The target is the Transposase IS110-like N-terminal domain-containing protein from Oscillospiraceae.

Target sequence: MNPLYVGIDISSSSNVVYFMKPDGTKHSCFPVSNSLDGARLLSNRIVSAITSESLTDLIIGLEATSVYGDSLVCFLREDGNLAPYNKKIHSIPTRLKSSWMLT

Starting nanobody, numbered sequentially along the chain: QVQLVESGGGLVQAGGSLRLSCAASGFTSSTNNMYWYRQAPGKEREWVAAIYRDNDETRYADSVKGRFTISRDNAKNTVYLQMNSLKPEDTAVYYCNVYYQSGGDYGERYWGQGTQVTVSA

Folding the sequences together gives this model.
């Protein structure tokens, strides 16, 4: 297993996405909009990072307490663009998100 | 220019076999991850198989595991999908693709035109 770790900090206006490499170092951090366009941008950036870093797996953690978070989880689960990477999606309470992203 | 050309599709009876080919040009297939997807009428395109650039590790969708094999011939810059024990549910247009980044910011997926596979009962 050689995963990209993706953490998503959900808010009402926009989301902040963190990419972390398997050795625990930060790859990148960027905002995505609360929209279908933002979800598609996130999907493309995930594939770009997996490809450039020669990774094979995808682990996504996000807050599950908002209606937008539920929509984003549904999008990511059904996204054929991410299917090759054995993606695993975890809904995490906000207070535990940063600890989970460091594992 | 990145191009992918699929071939080898056709009509086959259930239980039969087909071998699809994906001829790549404008990039070296052996140094890139390569993928097969398929799209049945009225359905979304779905992932079928992958071959990874490092060590040629392969992965398959659960619906095709044990029946389909992805491989490549580096000398021909070509990726294959061997499809055995075909079922009517495998009827679809089969596409190969690569996520390719020639430099700069971000890459994108390049798709072939697709090749039709039809499996009759």
């Amino acid at each position: 297993m050689n995963p990209l770790y993706v953490g998503i900090d959900i808010s009402s206006s926009s989301n902040v996405v963190y990419f972390m490499k398997p050795d625990g170092t930060k790859h990148s951090c960027f905002p995505v909009s609360n929209s279908l366009d933002g979800a598609r941008l996130l999907s493309n950036r995930i594939v770009s990072a997996i490809t450039s870093e020669s990774l094979t797996d995808l682990i996504i953690g996000l807050e599950a307490t908002s209606v937008y978070g539920d929509s984003l989880v549904c999008f990511l689960r059904e996204d054929g663009n991410l299917a090759p990477y054995n993606k695993k999606i975890h809904s995490i309470p906000t207070r535990l998100k940063s600890s989970w992203m460091l594992t | 220019q990145v191009q992918l050309v699929e071939s080898g599709g056709g009509l086959v009876q259930a239980g039969g076999s087909l071998r699809l080919s994906c001829a790549a040009s404008g990039f070296t297939s052996s140094t890139n991850n390569m993928y097969w997807y398929r799209q049945a009428p009225g359905k979304e395109r779905e992932w079928v198989a992958a071959i990874y650039r490092d060590n040629d590790e392969t992965r398959y969708a659960d619906s095709v595991k044990g029946r389909f094999t992805i491989s490549r011939d580096n000398a021909k810059n070509t990726v294959y999908l061997q499809m055995n024990s075909l079922k009517p549910e495998d009827t679809a247009v089969y596409y190969c693709n690569v996520y390719y980044q020639s430099g700069g910011d971000y890459g994108e997926r390049y798709w072939g035109q697709g090749t039709q596979v039809t499996v009759s009962a």

All structures here are models, and whether a mutation strengthens, weakens or preserves binding is computed rather than measured.

Arg53Lys, in the nanobody's CDR2, is predicted to be neutral, so the starting design remains the parent sequence, the best so far. Like arginine, lysine hydrogen-bonds to the target's Ser54 and to the backbone of its Thr51. Either long, basic side chain seems able to reach these partners.

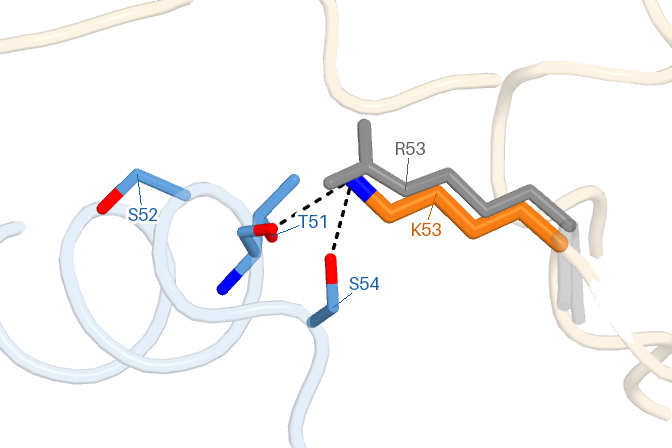
Arg53Lys beside target Thr51, Ser52 and Ser54, with the old side chain gray, the new one orange and target residues blue. Here and below, any dashes link polar atoms that lie close in one sampled model; the text counts only contacts that most of the models share.

Tyr99Phe, in CDR3, outperforms the parent in silico and is carried forward. The tyrosine hydrogen-bonds to target Asn44 and lies against Val47, Ser48 and Thr51, all on one helix. Phenylalanine rests on Asn44, Val47 and Ser48, while the backbones of binder Asp105 and Gly107 gain hydrogen bonds to Ser48 and binder Tyr106 lets go of target Arg45. Removing the hydroxyl may let the loop settle better along the helix.

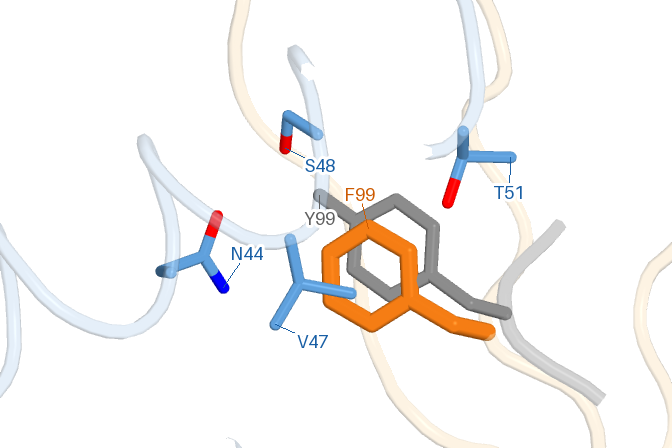
Tyr99Phe with target Asn44, Val47, Ser48 and Thr51.

Combining Arg53Tyr and Arg59Lys in CDR2 is predicted to weaken binding sharply. In the parent, Arg53 hydrogen-bonds to the target's Thr51 backbone, while Arg59 bonds to the Thr56 backbone and forms a salt bridge with Asp57. The mutant cannot be placed reliably on the target. Lysine keeps the charge but lacks arginine's broad hydrogen-bonding head, which could matter, though the tyrosine may equally be responsible.

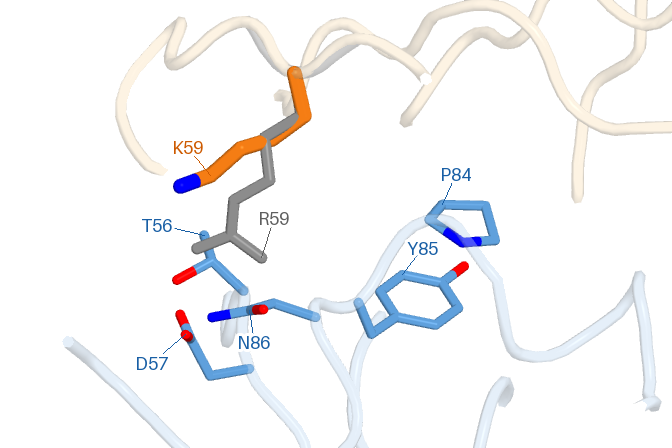
Arg59Lys, laid onto the parent's pose, with target Thr56, Asp57, Pro84, Tyr85 and Asn86.

Asp54Lys in CDR2 with Gln101Leu in CDR3 comes out ahead in the prediction, and both mutations join the parent sequence. Binder residue 54 stays peripheral, with lysine only grazing target Asn2 and Ser54. The clearer change is at 101, where glutamine contacts target Ser48 but leucine covers Ser48, Thr51 and Ser52. A nonpolar side chain plausibly fits well over these small helix residues, although the two mutations cannot be credited separately.

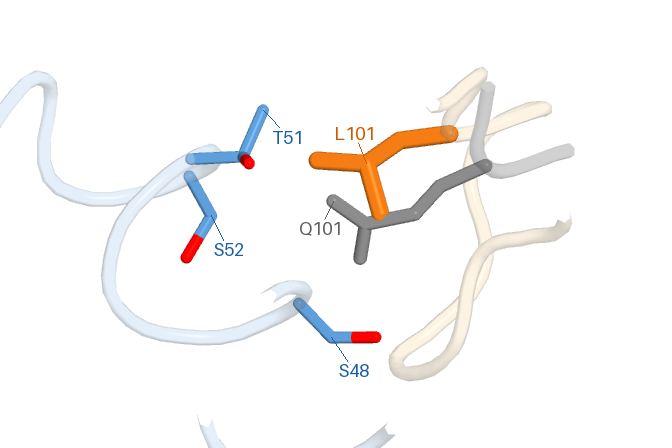
Gln101Leu with target Ser48, Thr51 and Ser52.

The CDR3 pair Phe99Ile and Leu101Glu underperforms badly in silico. The parent's Phe99 and Leu101 together cover the target helix from Val47 to Ser52, and without them the model finds no convincing arrangement. Isoleucine may be a poor substitute for a flat ring, and glutamate would bring a charge onto an uncharged patch. Either could explain the loss.

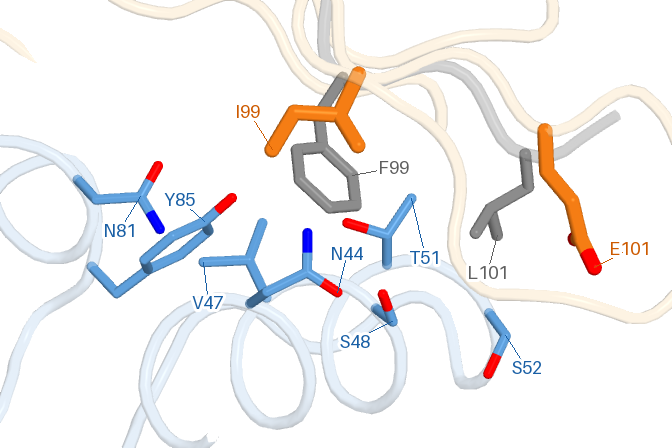
Phe99Ile and Leu101Glu on the parent's pose, with target Asn44, Val47, Ser48, Thr51, Ser52, Asn81 and Tyr85.

Arg53Leu together with Arg59Leu is predicted to be deleterious. Arg53 in the parent hydrogen-bonds to target Ser54 and the backbones of Thr51 and Ser52, while Arg59 bonds to Thr56 and the Pro84 backbone and pairs with Asp57. The leucines supply none of this, merely brushing Ser54, Pro84 and Asn86. The part of the target facing these arginines appears to need hydrogen-bond donors.

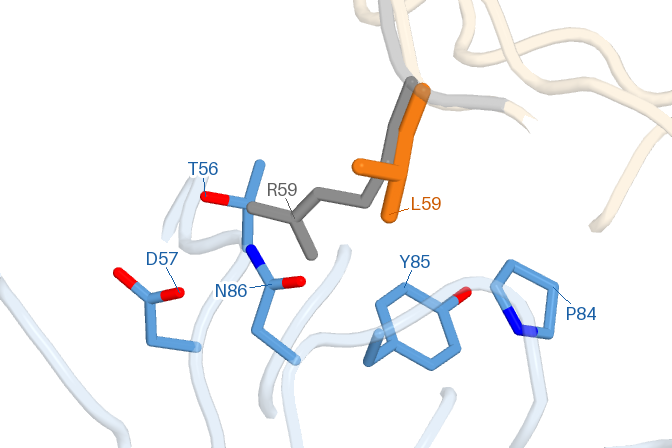
Arg59Leu with target Thr56, Asp57, Pro84, Tyr85 and Asn86.

Gly107Arg, in CDR3, comes out far behind in the prediction. The glycine's backbone hydrogen-bonds to target Asn44 and Ser48, whereas the mutant yields no trustworthy complex. With the main chain so near the helix, a large side chain probably has trouble fitting without disturbing the loop.

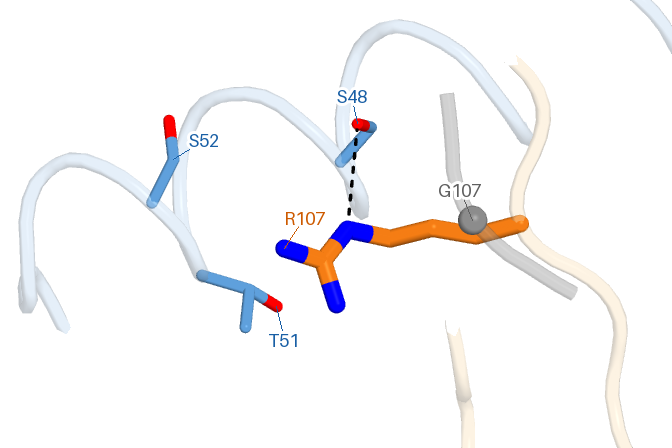
Gly107Arg with target Ser48, Thr51 and Ser52.

The mutant carrying Tyr35Asn in CDR1 and Leu101Trp is predicted to bind much more weakly. The parent's Tyr35 leans on target Pro84 and hydrogen-bonds to Tyr85, and Leu101 lies over the helix. No dependable binding geometry emerges for the mutant. Asparagine may be too short to reach the target loop, or tryptophan too bulky for the leucine's place.

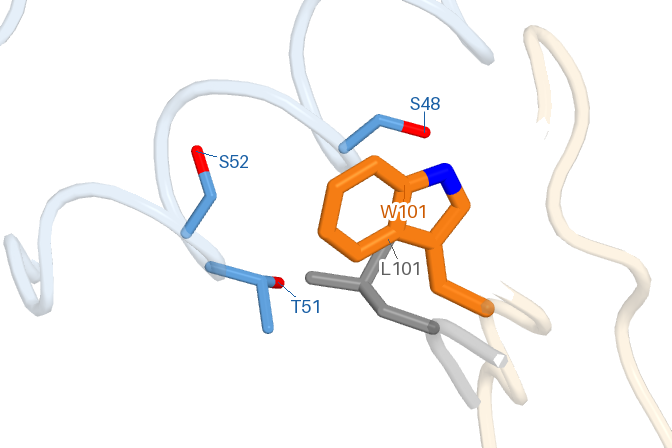
Leu101Trp with target Ser48, Thr51 and Ser52.

With Tyr35Trp and Arg53Tyr, the nanobody underperforms by a wide margin in silico. Trp35 still meets target Pro84 but loses the hydrogen bond to Tyr85. Tyr53 only skims target Ser54, giving up arginine's bonds to that residue and to the Thr51 and Ser52 backbones. Both mutations remove polar contacts, suggesting that aromatic bulk does not replace a well-placed hydrogen bond here.

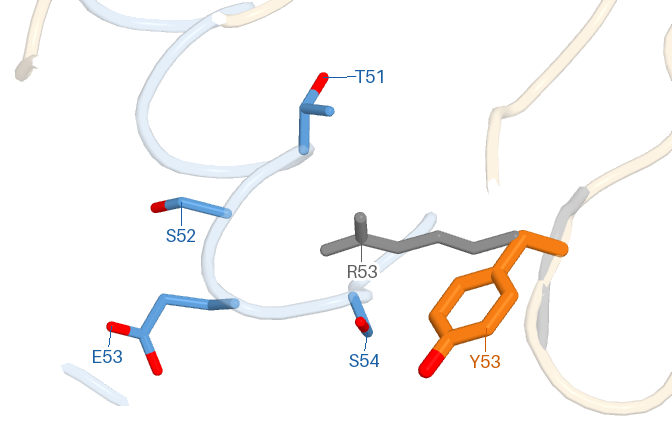
Arg53Tyr with target Thr51, Ser52, Glu53 and Ser54.

Gly107Pro plus Arg109Gln, both in CDR3, is predicted to be strongly deleterious. In the parent, the Gly107 backbone bonds to the target helix and Arg109 hydrogen-bonds to target Asn81; the mutant's position is too uncertain to read contacts from. Proline has no amide hydrogen and restricts the backbone, making it a likely culprit, but the glutamine may contribute.

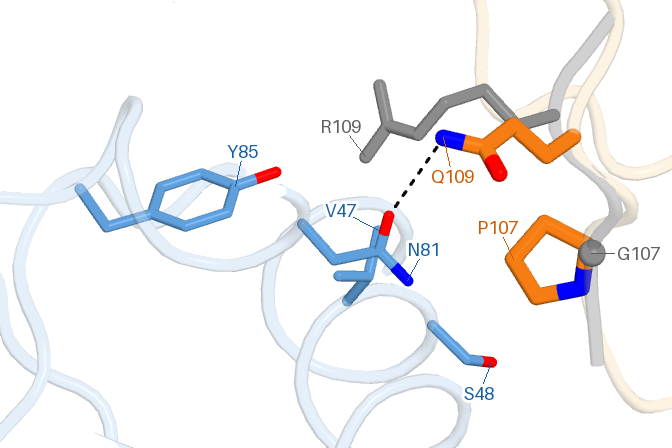
Gly107Pro and Arg109Gln with target Val47, Ser48, Asn81 and Tyr85.

Glu57Pro in CDR2 with Leu101Ile comes out about level in the prediction, and neither is kept. Binder Glu57 makes only a glancing contact with target Thr56, so proline has little to lose by drawing away. Isoleucine covers the same Ser48, Thr51 and Ser52 as leucine, which suggests that a medium-sized aliphatic side chain is what counts at 101.

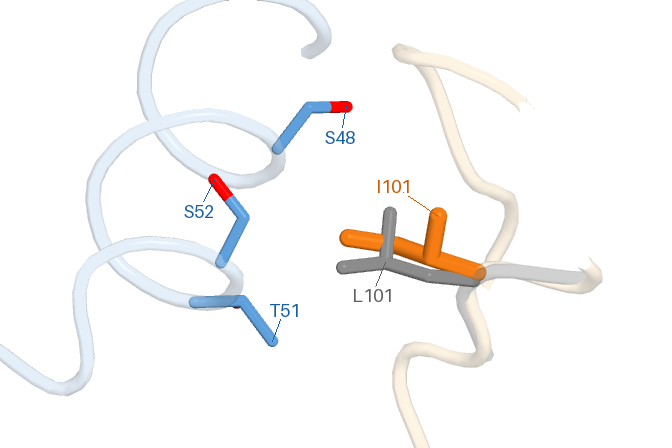
Leu101Ile with target Ser48, Thr51 and Ser52.

Glu57Lys and the CDR3 mutation Tyr106Trp are together predicted to be neutral, leaving the parent sequence unchanged. Reversing the charge at binder position 57 preserves its faint contact with target Thr56. Tryptophan at 106 spreads over target Leu41, Asn44 and Arg45, where tyrosine rests only on Arg45. The broader contact brings no evident benefit, perhaps because it lies at the rim of the interface.

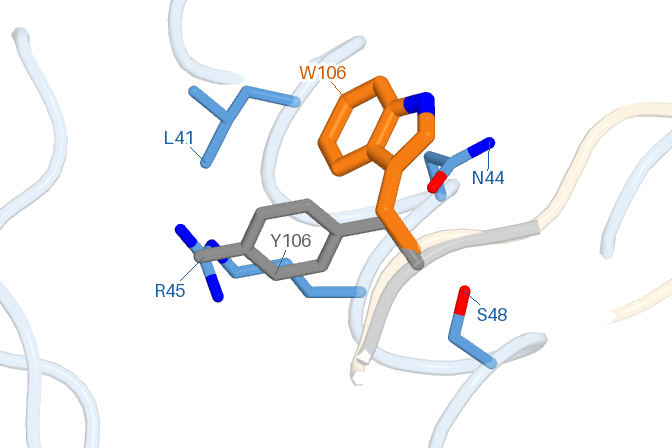
Tyr106Trp with target Leu41, Asn44, Arg45 and Ser48.

Arg53Lys, now made in the current parent, again performs about the same in silico and is not adopted. Lysine keeps the hydrogen bond to the target's Thr51 backbone, drops those to Ser52 and Ser54, and lies against Ser54 instead. The Thr51 bond may therefore be the one that matters most.

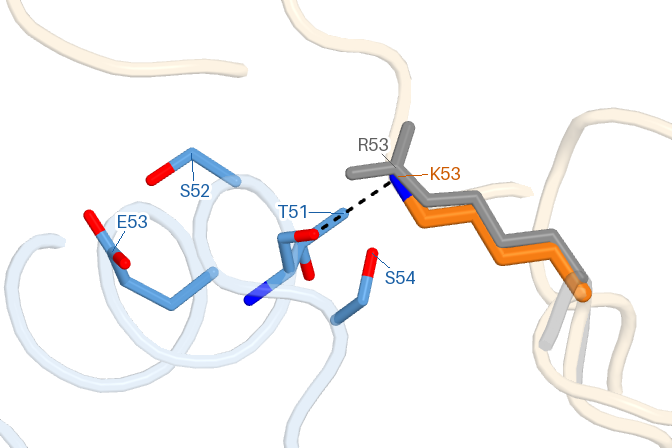
Arg53Lys with target Thr51, Ser52, Glu53 and Ser54.

Asn33Leu, in CDR1, is predicted to weaken binding. Neither side chain does much directly, asparagine grazing target Thr51 and leucine grazing Tyr85. The neighbors shift, however: binder Tyr52 loses its contact with target Tyr85 and trades a backbone partner, Pro84, for Leu55, while binder Arg53 loses its bond to Thr51. Asn33 may help by holding CDR2 in position.

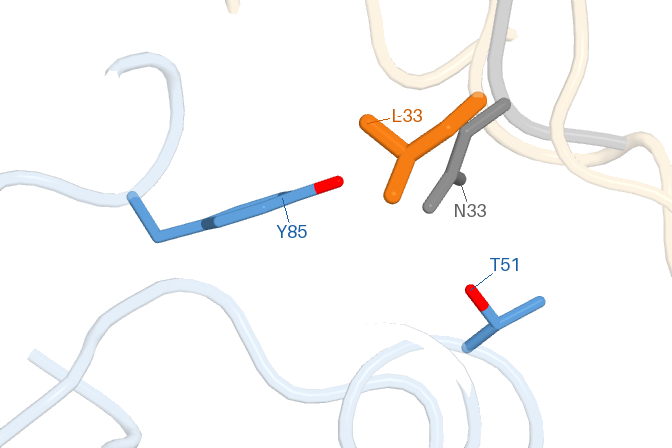
Asn33Leu with target Thr51 and Tyr85.

Phe99Leu combined with Gly107Trp falls far behind in the prediction. The mutations remove the ring that sits on target Val47 and Ser48 and add bulk where the backbone bonds to Asn44 and Ser48, and no credible complex results. Since arginine at 107 is very damaging on its own, the tryptophan could account for this, leaving the effect of Leu99 unknown.

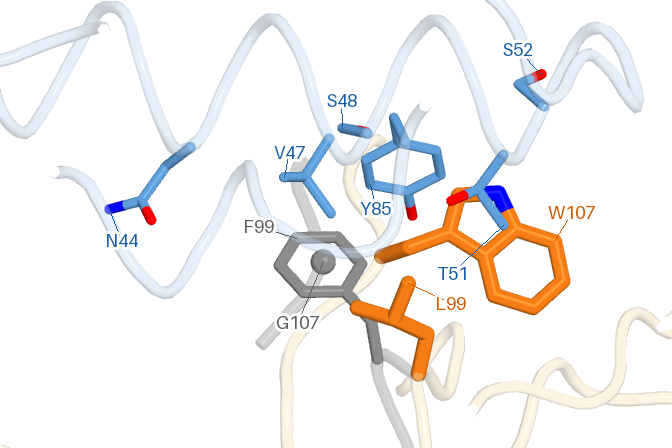
Gly107Trp and Phe99Leu with target Asn44, Val47, Ser48, Thr51, Ser52 and Tyr85.

Arg53Lys with Arg109Met is predicted to leave binding about unchanged, and the parent sequence stands. Lys53 again holds the target's Thr51 backbone. Methionine replaces Arg109's hydrogen bond to target Asn81 with simple packing, while binder Asp105 gains a salt bridge to target Arg45 and Tyr106 moves off it. Position 109 apparently needs neither a charge nor that hydrogen bond.

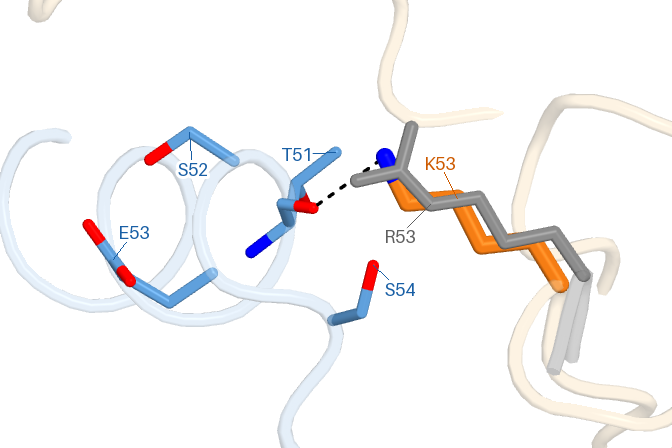
Arg53Lys with target Thr51, Ser52, Glu53 and Ser54.

Tyr52Phe in CDR2 with Arg109Trp is predicted to strengthen binding, and this mutant becomes the parent sequence. Phe52 keeps tyrosine's contacts with target Thr56 and Tyr85 but gives up the hydrogen bond to the Pro84 backbone. Trp109 lies against Asn81 and also reaches Val47, which neither arginine nor methionine does. That added nonpolar contact is a plausible source of the gain, though neither mutation is tested alone. The improvement comes despite binder Glu57 now sitting near the like-charged target Asp57.

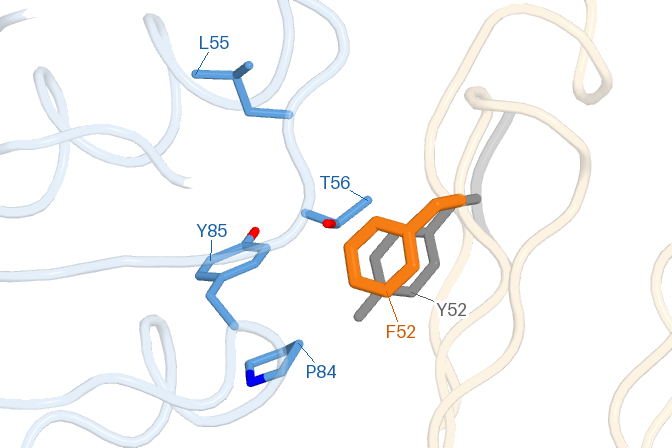
Tyr52Phe with target Leu55, Thr56, Pro84 and Tyr85.

Gly107Phe underperforms in silico and is set aside. The ring settles on target Ser48 and Thr51, but the glycine's backbone bond to Asn44 disappears. Binder Leu101 loses its hold on those same Ser48 and Thr51, and Phe99 comes away from Asn44. The new side chain seems to compete for surface that is already well covered.

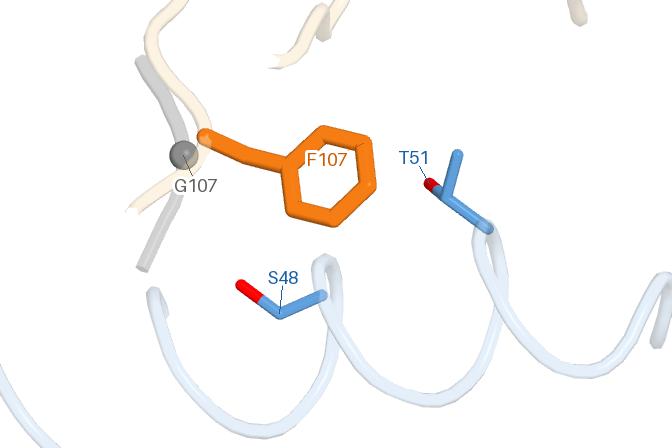
Gly107Phe with target Ser48 and Thr51.

The best design overall carries Tyr52Phe, Asp54Lys, Tyr99Phe, Gln101Leu and Arg109Trp. It comes out far ahead of the starting nanobody in the prediction, with a confidently modelled interface.

Final sequence: QVQLVESGGGLVQAGGSLRLSCAASGFTSSTNNMYWYRQAPGKEREWVAAIFRKNDETRYADSVKGRFTISRDNAKNTVYLQMNSLKPEDTAVYYCNVFYLSGGDYGEWYWGQGTQVTVSA

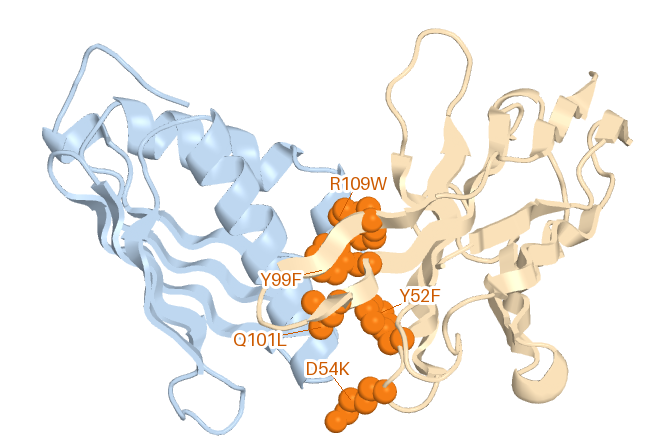
The final complex, with the target pale blue, the binder pale orange and side chains that differ from the start as orange spheres.

Along the target helix from Asn44 to Ser52, the predictions favor nonpolar cover from CDR3: phenylalanine at 99, leucine or isoleucine at 101, and probably tryptophan at 109, spanning Val47 and Asn81. They favor glycine at 107, where the backbone itself bonds to the helix and every mutant with a substitution falls behind. Glutamate or tryptophan at 101 and aliphatic residues at 99 look risky, though each appears only alongside another mutation.

From the end of that helix to target Asp57, the predictions favor long, basic hydrogen-bond donors: arginine or lysine at binder position 53 for the Thr51 backbone, and arginine at 59 for Thr56, Pro84 and Asp57. Around target Gly80 to Tyr85, the models retain an aromatic group made up of binder Tyr35, Phe52 and the unmutated framework residues Tyr37 and Trp47, with Asn33 best left in place nearby. Binder positions 57 and 106 appear more forgiving. What the predictions argue against is swapping the hydrogen-bonding side chains at 35, 53 and 59 for nonpolar or aromatic bulk, and crowding CDR3 where it already lies close to the helix.